Student: The target is a DUF1878 domain-containing protein from Bacillaceae.

Target sequence: MEDIIKRLEMLEYHQQLLIQMVDKNRHEFDWLIIKNRLTKEETAEFFELCEELNKKYQEQKADGFVFHVPLFQEFEKRLHSKLDCKEVIAACIKQGLYKELMIQLYKNLSN

Starting nanobody, numbered sequentially along the chain: QVQLQESGGGLVQAGGSLRLSCAASGTSDIIPIMGWYRQAPGKQREWVAGIAYPGYTKYADFVKGRFTISRDNAKNTVFLQMNSLKPEDTAVYYCNRLIGATGESNGPWGKGTQVTVSS

Predicted structure:
């Protein structure tokens, strides 16, 4: 138990040092994972949500009309509480994660 | 459109190993979630393994530690390392994007890569 705690403290210290060394411009979403302490599983759940919504988006796009307000409402409702909706949309666009979908969701943020 | 290309299949003796690859083209975006599926003759397609960026993995129960899914994010490529192969692993293997925790795919399907395990 004490050895595990000491190892965790060392890893947290090393993480803090690595954060100071990182160029965040190419890793905006990764930075949200770190800052908000998402686990690998929670991150996977976020991407599962994005994939579901991206499928809906692609089907609507193929039909010639995208209902971006309902897509945004579902995203906002199902988004993990650790993540801020505006921050995560912007970070995904910058890092190239579901970029087309996130641009559609972004349309709902300007108000 | 994003296109997925499976490769690496072949004929191998029981107990042997193969490494499958799934290369994505038609996008410069990271593809955050990918899975491997298989279909044996006369059976329904079944999920084998999944991986989510940056490296979270899940496996079907029948894998029992024999297969390892991995990814190279820089190349948008996913791998399936298959060890201790059994004749019942004989199938066409496909990669696709996962939808939800159930391992459902986001079709359409590629041609796949044939894996044949002889006894």
């Amino acid at each position: 138990m004490e050895d595990i705690i000491k190892r965790l403290e060392m890893l947290e210290y090393h993480q803090q040092l690595l954060i100071q060394m990182v160029d965040k411009n190419r890793h905006e979403f990764d930075w949200l994972i770190i800052k908000n302490r998402l686990t690998k599983e929670e991150t996977a759940e976020f991407f599962e949500l994005c994939e579901e919504l991206n499928k809906k988006y692609q089907e609507q796009k193929a039909d010639g009309f995208v209902f971006h307000v309902p897509l945004f409402q579902e995203f906002e409702k199902r988004l993990h509480s650790k993540l801020d909706c505006k921050e995560v949309i912007a970070a995904c666009i910058k890092q190239g994660l579901y970029k087309e979908l996130m641009i559609q969701l972004y349309k709902n943020l300007s108000n | 459109q994003v296109q997925l290309q499976e490769s690496g299949g072949g004929l191998v003796q029981a107990g042997g190993s193969l490494r499958l690859s799934c290369a994505a083209s038609g996008t410069s975006d990271i593809i955050p979630i990918m899975g491997w599926y298989r279909q044996a003759p006369g059976k329904q397609r079944e999920w084998v393994a999944g991986i989510a960026y940056p490296g979270y993995t899940k496996y079907a129960d029948f894998v029992k530690g024999r297969f390892t899914i991995s990814r190279d994010n820089a190349k948008n490529t996913v791998f399936l390392q298959m060890n201790s192969l059994k004749p019942e692993d004989t199938a066409v293997y496909y990669c696709n994007r996962l939808i939800g925790a159930t391992g459902e795919s986001n079709g359409p399907w590629g041609k796949g890569t044939q894996v044949t395990v002889s006894s």

Tutor: All the structures and binding outcomes here are computed, and none has been measured.

Student: What does I33R do in the binder's CDR1?

Tutor: The modelled interaction gets weaker. Ile33 packs against the target's Glu48, whereas arginine leaves the binder without a reliable pose. A positive charge near glutamate looks attractive, but this spot may need a compact hydrophobic side chain.

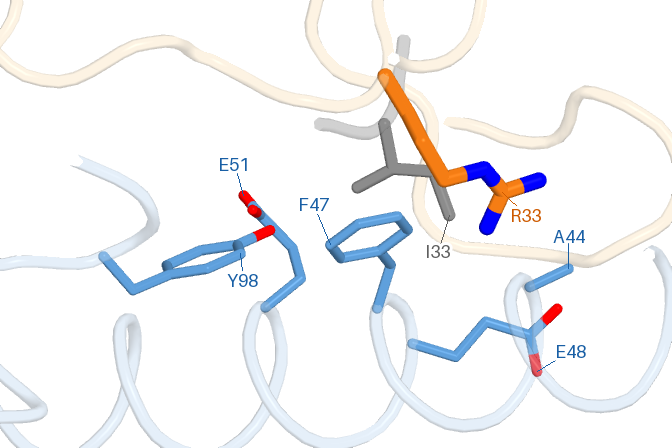
I33R, with the old side chain in gray, the new one in orange, and target Ala44, Phe47, Glu48, Glu51 and Tyr98 in blue. The close-ups each come from a single predicted structure, whose polar contacts are dashed; the discussion ignores those that don't recur across predictions.

Student: And G100R, in CDR3?

Tutor: The modelled interaction becomes much stronger, making this the best design so far. Gly100 only grazes the target's Glu48 and Glu52. Arginine forms salt bridges with both and packs against Glu48, so its reach and charge probably suit this acidic patch. Elsewhere, binder Asp29 gains a hydrogen bond to the backbone of target Lys99, while binder Ile99 loses its packing against target Lys55.

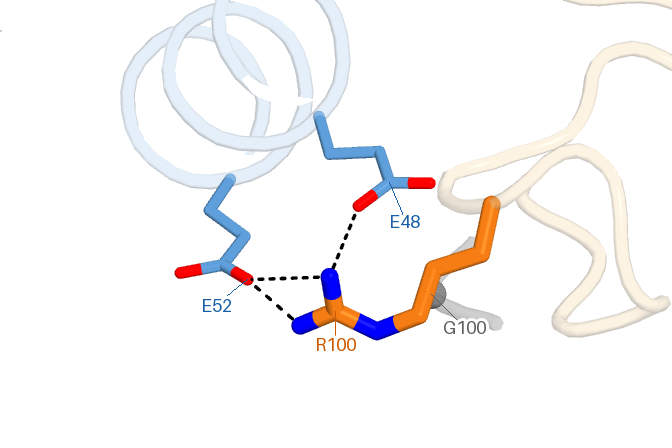
G100R beside target Glu48 and Glu52, with the old binder laid onto the new pose.

Student: With Arg100 in place, what about Y56F in CDR2?

Tutor: The modelled interaction is essentially unchanged, so Tyr56 stays. Both rings lie against the target's Lys40, Glu41 and Ala44, which suggests that the tyrosine hydroxyl adds little.

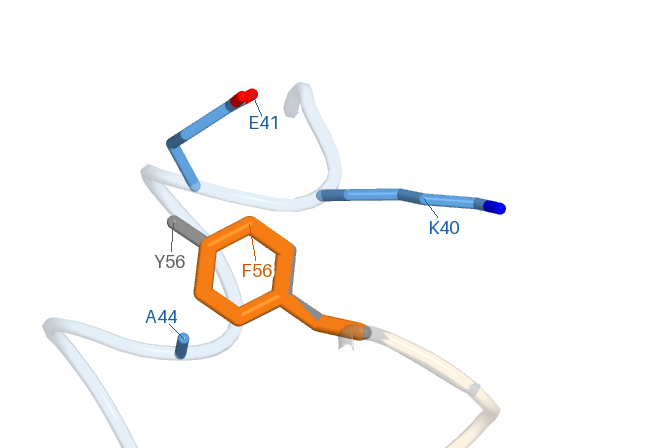
Y56F with target Lys40, Glu41 and Ala44.

Student: How does I99H fare in CDR3?

Tutor: It makes the modelled interaction much weaker. Ile99 rests against the target's Glu51, and with histidine no dependable pose emerges. A flat, polar ring may be a poor substitute for a branched hydrocarbon here.

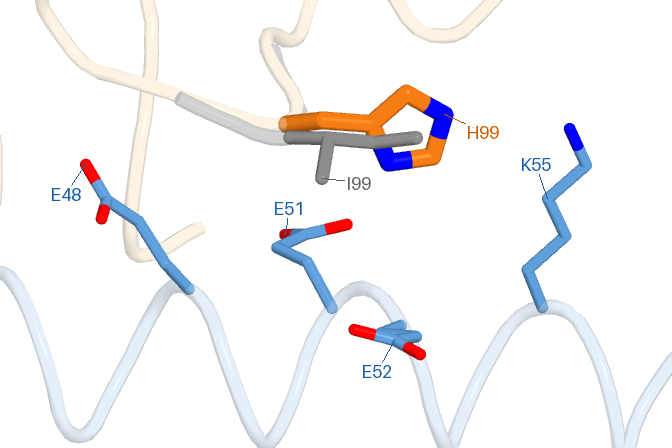
I99H with target Glu48, Glu51, Glu52 and Lys55.

Student: What happens with Y53W in CDR2?

Tutor: The modelled interaction weakens. Tyr53 hydrogen-bonds to the target's Asp30 and Gln95 and packs against Asp30 and Phe47. Tryptophan keeps that packing and adds target Phe29, but loses both hydrogen bonds. The extra surface apparently cannot replace tyrosine's polar contacts.

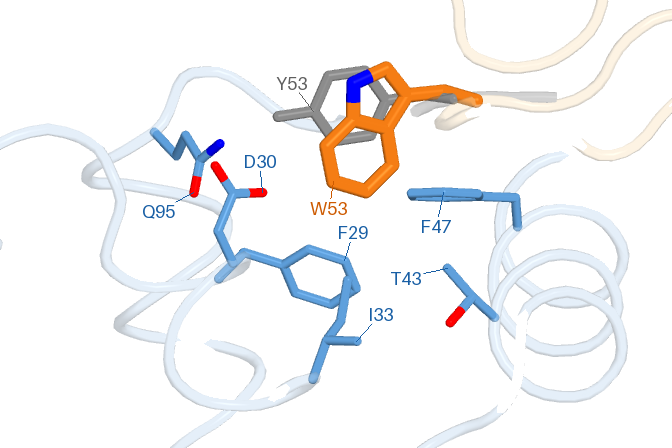
Y53W among target Phe29, Asp30, Ile33, Thr43, Phe47 and Gln95.

Student: And N106D, in CDR3?

Tutor: This variant has a weaker modelled interaction. Asn106 hydrogen-bonds to the target's Glu51, and aspartate trades that for a salt bridge with target Lys55. Asparagine's amide can donate a hydrogen bond to glutamate, while aspartate normally cannot and may be repelled.

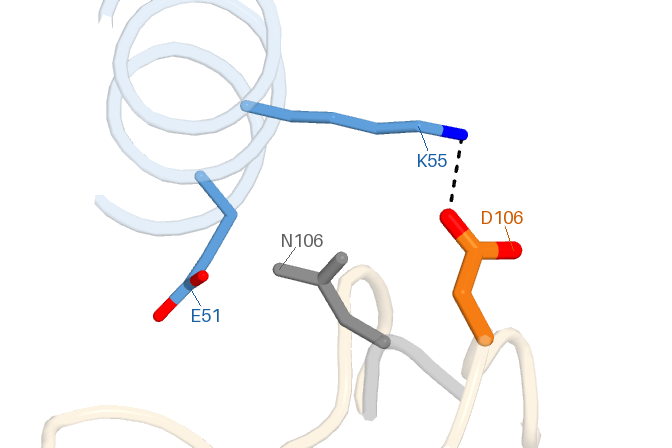
N106D with target Glu51 and Lys55.

Student: What does L98R do in the same loop?

Tutor: The modelled interaction gets far weaker. Leu98 hardly reaches the target's Glu51, yet arginine leaves no trustworthy pose. Such a faint contact doesn't explain the loss.

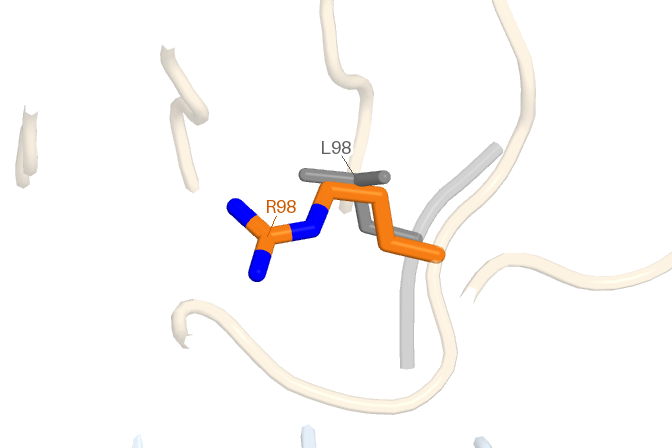
L98R, with no target residue near enough to draw.

Student: And L98K?

Tutor: Again the modelled interaction is far weaker. Lysine makes no lasting contact with the target. Binder Ile99 shifts from target Glu51 to Glu48, Arg100 loses its salt bridge with target Glu52, and Asn106 loses its hydrogen bond to Glu51. Both results suggest that Leu98 supports the shape of CDR3 in a way that long, charged side chains cannot.

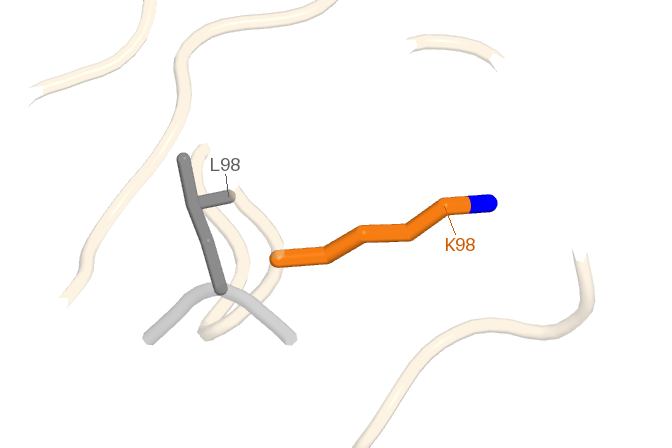
L98K, with no target residue within drawing range.

Student: What about P32L in CDR1?

Tutor: The modelled interaction gets weaker. Pro32 sits against the target's Phe47 and Tyr98, and leucine keeps both and adds target Leu97. In CDR3, Ile99 gains packing on target Glu52, Ala101 gains a backbone hydrogen bond to target Glu48, and Arg100 nears the like-charged target Arg78. However, binder Asp29 and Ile30 lose their contacts with target Gly96, including a backbone-to-backbone hydrogen bond, and Asp29 lets go of target Lys99. Proline's rigidity may be what holds CDR1 against that loop of the target.

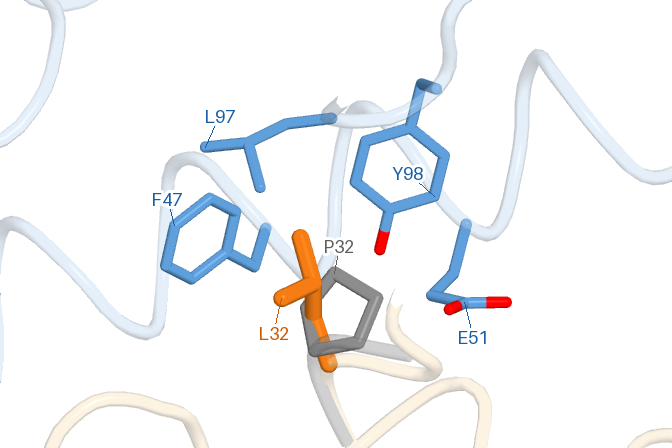
P32L with target Phe47, Glu51, Leu97 and Tyr98.

Student: How does A101V fare in CDR3?

Tutor: The modelled interaction gets stronger, and this becomes the best design so far. Ala101 only brushes the target's Glu48, whereas Val101 hydrogen-bonds to it through the backbone. Binder Arg100 loses its Glu48 salt bridge, gains packing on target Glu52 and moves close to target Arg78. Valine's side chain cannot hydrogen-bond, so its branching may help by steadying the loop, though these mixed changes don't settle the cause.

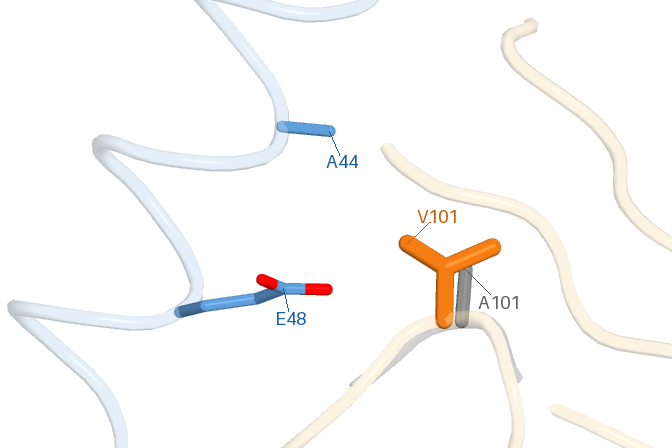
A101V with target Ala44 and Glu48.

Student: What does Y56F do now that Arg100 and Val101 are both present?

Tutor: The modelled interaction holds about level, and Tyr56 stays. Phenylalanine again covers the target's Lys40, Glu41 and Ala44 just as tyrosine does.

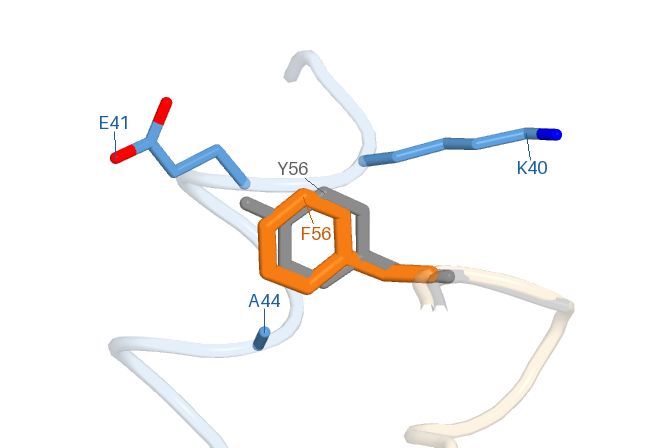
Y56F in the Val101 design, with target Lys40, Glu41 and Ala44.

Student: And I33L, in CDR1?

Tutor: There is no real change in the modelled interaction, so Ile33 stays. By now it packs against the target's Phe47, Glu48 and Glu51. Leucine keeps the first two, and binder Arg97 also loses its packing on Glu51. Unlike arginine, a hydrophobic side chain of similar size seems to be tolerated.

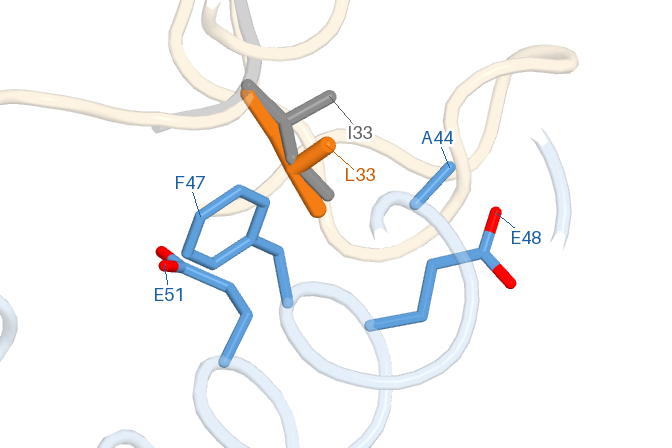
I33L with target Ala44, Phe47, Glu48 and Glu51.

Student: What about S28T, also in CDR1?

Tutor: The modelled interaction stays about the same, and the mutation isn't kept. Neither serine nor threonine touches the target consistently. Binder Arg100 regains its salt bridge with target Glu48, without any evident benefit.

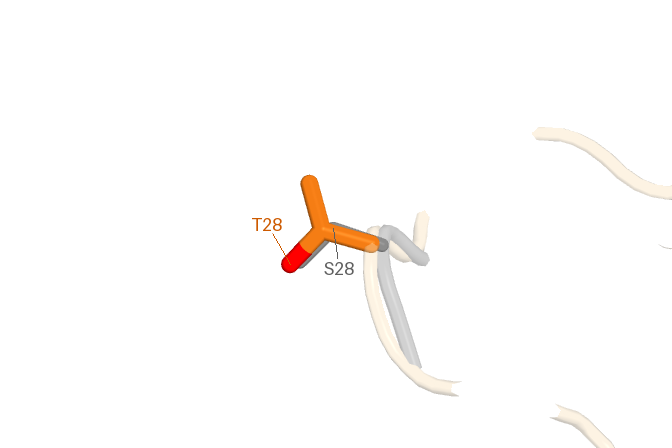
S28T, with no target residue close enough to show.

Student: What happens with G55P in CDR2?

Tutor: It weakens the modelled interaction. Glycine and proline both just skim the target's Lys40. Binder Pro54 gains packing on target Ile33, but binder Ala52 leaves target Ala44, and binder Ile33 and Arg97 stop packing on target Glu51. Glycine may allow a backbone turn that proline distorts.

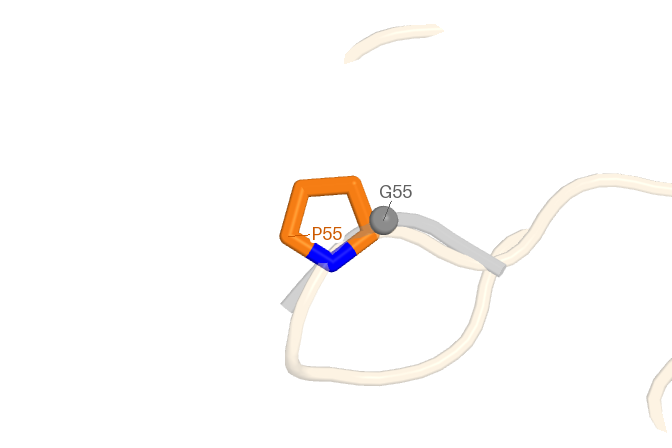
G55P, with no target residue near enough to appear.

Student: And P32V, in CDR1?

Tutor: A weaker modelled interaction results. Valine touches the target's Phe47 and Tyr98 as proline does, and binder Arg100 recovers its bridge to target Glu48. But binder Ala52 loses its packing on target Ala44, as does Arg97 on target Glu51. Since leucine also falls short, proline's shape probably matters beyond its hydrophobicity.

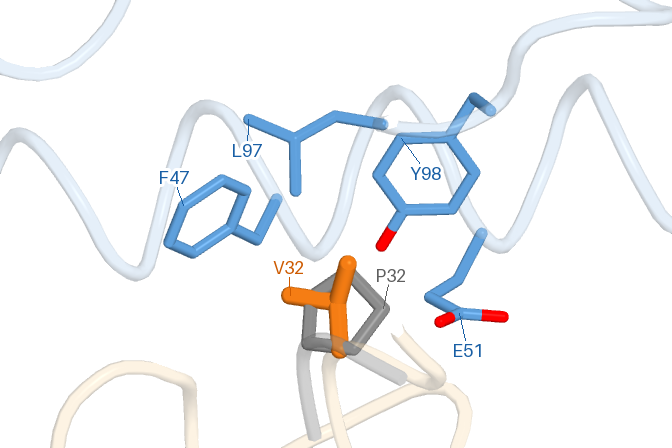
P32V with target Phe47, Glu51, Leu97 and Tyr98.

Student: What does Y56R do in CDR2?

Tutor: The modelled interaction gets weaker. Arginine keeps tyrosine's packing on the target's Lys40, Glu41 and Ala44 and adds a salt bridge with Glu41, while binder Ile99 regains target Lys55. The contacts alone don't explain the decline. Since phenylalanine is tolerated, a flat aromatic ring may fit better than a flexible, charged chain.

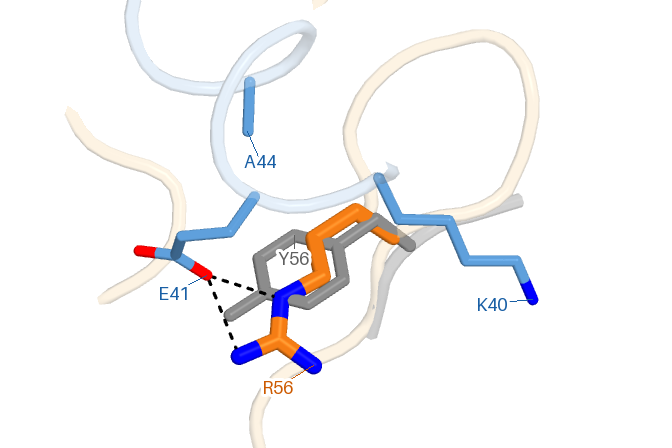
Y56R with target Lys40, Glu41 and Ala44.

Student: How about R97S in CDR3?

Tutor: The modelled interaction weakens. Arg97 packs against the target's Glu51 and forms a salt bridge with it, while serine, short and uncharged, makes no stable contact. Binder Asp29 also loses its hydrogen bond to target Lys99, although Arg100 regains its bridge to target Glu48. The pairing with Glu51 is probably an anchor.

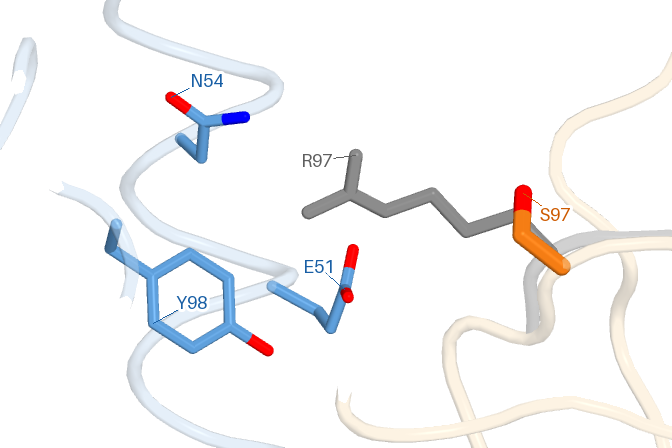
R97S with target Glu51, Asn54 and Tyr98.

Student: Which design comes out best overall?

Tutor: The one carrying G100R and A101V. Its modelled interaction is much stronger than the starting nanobody's, and its predicted interface is moderately confident.

Final sequence: QVQLQESGGGLVQAGGSLRLSCAASGTSDIIPIMGWYRQAPGKQREWVAGIAYPGYTKYADFVKGRFTISRDNAKNTVFLQMNSLKPEDTAVYYCNRLIRVTGESNGPWGKGTQVTVSS

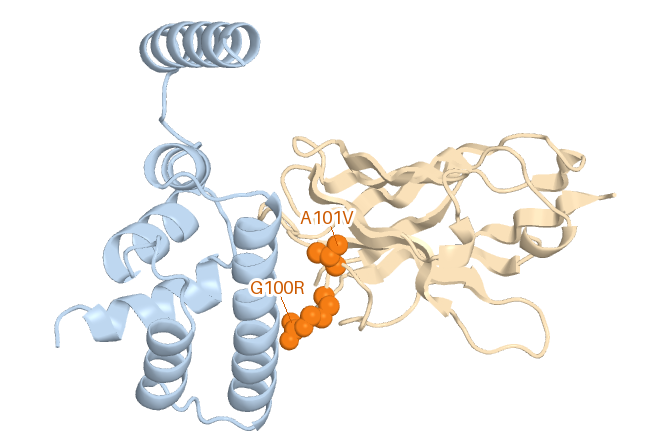
The whole final complex, with the target in pale blue, the binder in pale orange and the side chains that differ from the start as orange spheres.

Student: So what does this target want from a binder?

Tutor: The predictions favor a CDR3 matched to the acidic helical face formed by the target's Glu48, Glu51 and Glu52. That means long, positive arginines at binder positions 97 and 100, hydrophobic Ile99, a hydrogen-bond donor such as Asn106, and valine at 101, with Leu98 probably supporting the loop.

In CDR1, they favor Pro32 against the target's Phe47 and Tyr98, isoleucine or leucine at 33, and Asp29 and Ile30 held against target Gly96. In CDR2, they favor Tyr53 hydrogen-bonding to target Asp30 and Gln95, flexible Gly55, and an aromatic ring at 56 over target Lys40, Glu41 and Ala44.

They argue against positive charge at binder positions 33, 56 and 98, histidine at 99, tryptophan at 53 and aspartate at 106, and against replacing Pro32 or stiffening position 55. Even on this acidic surface, a new salt bridge is not enough to predict stronger binding when it costs a well-fitting side chain.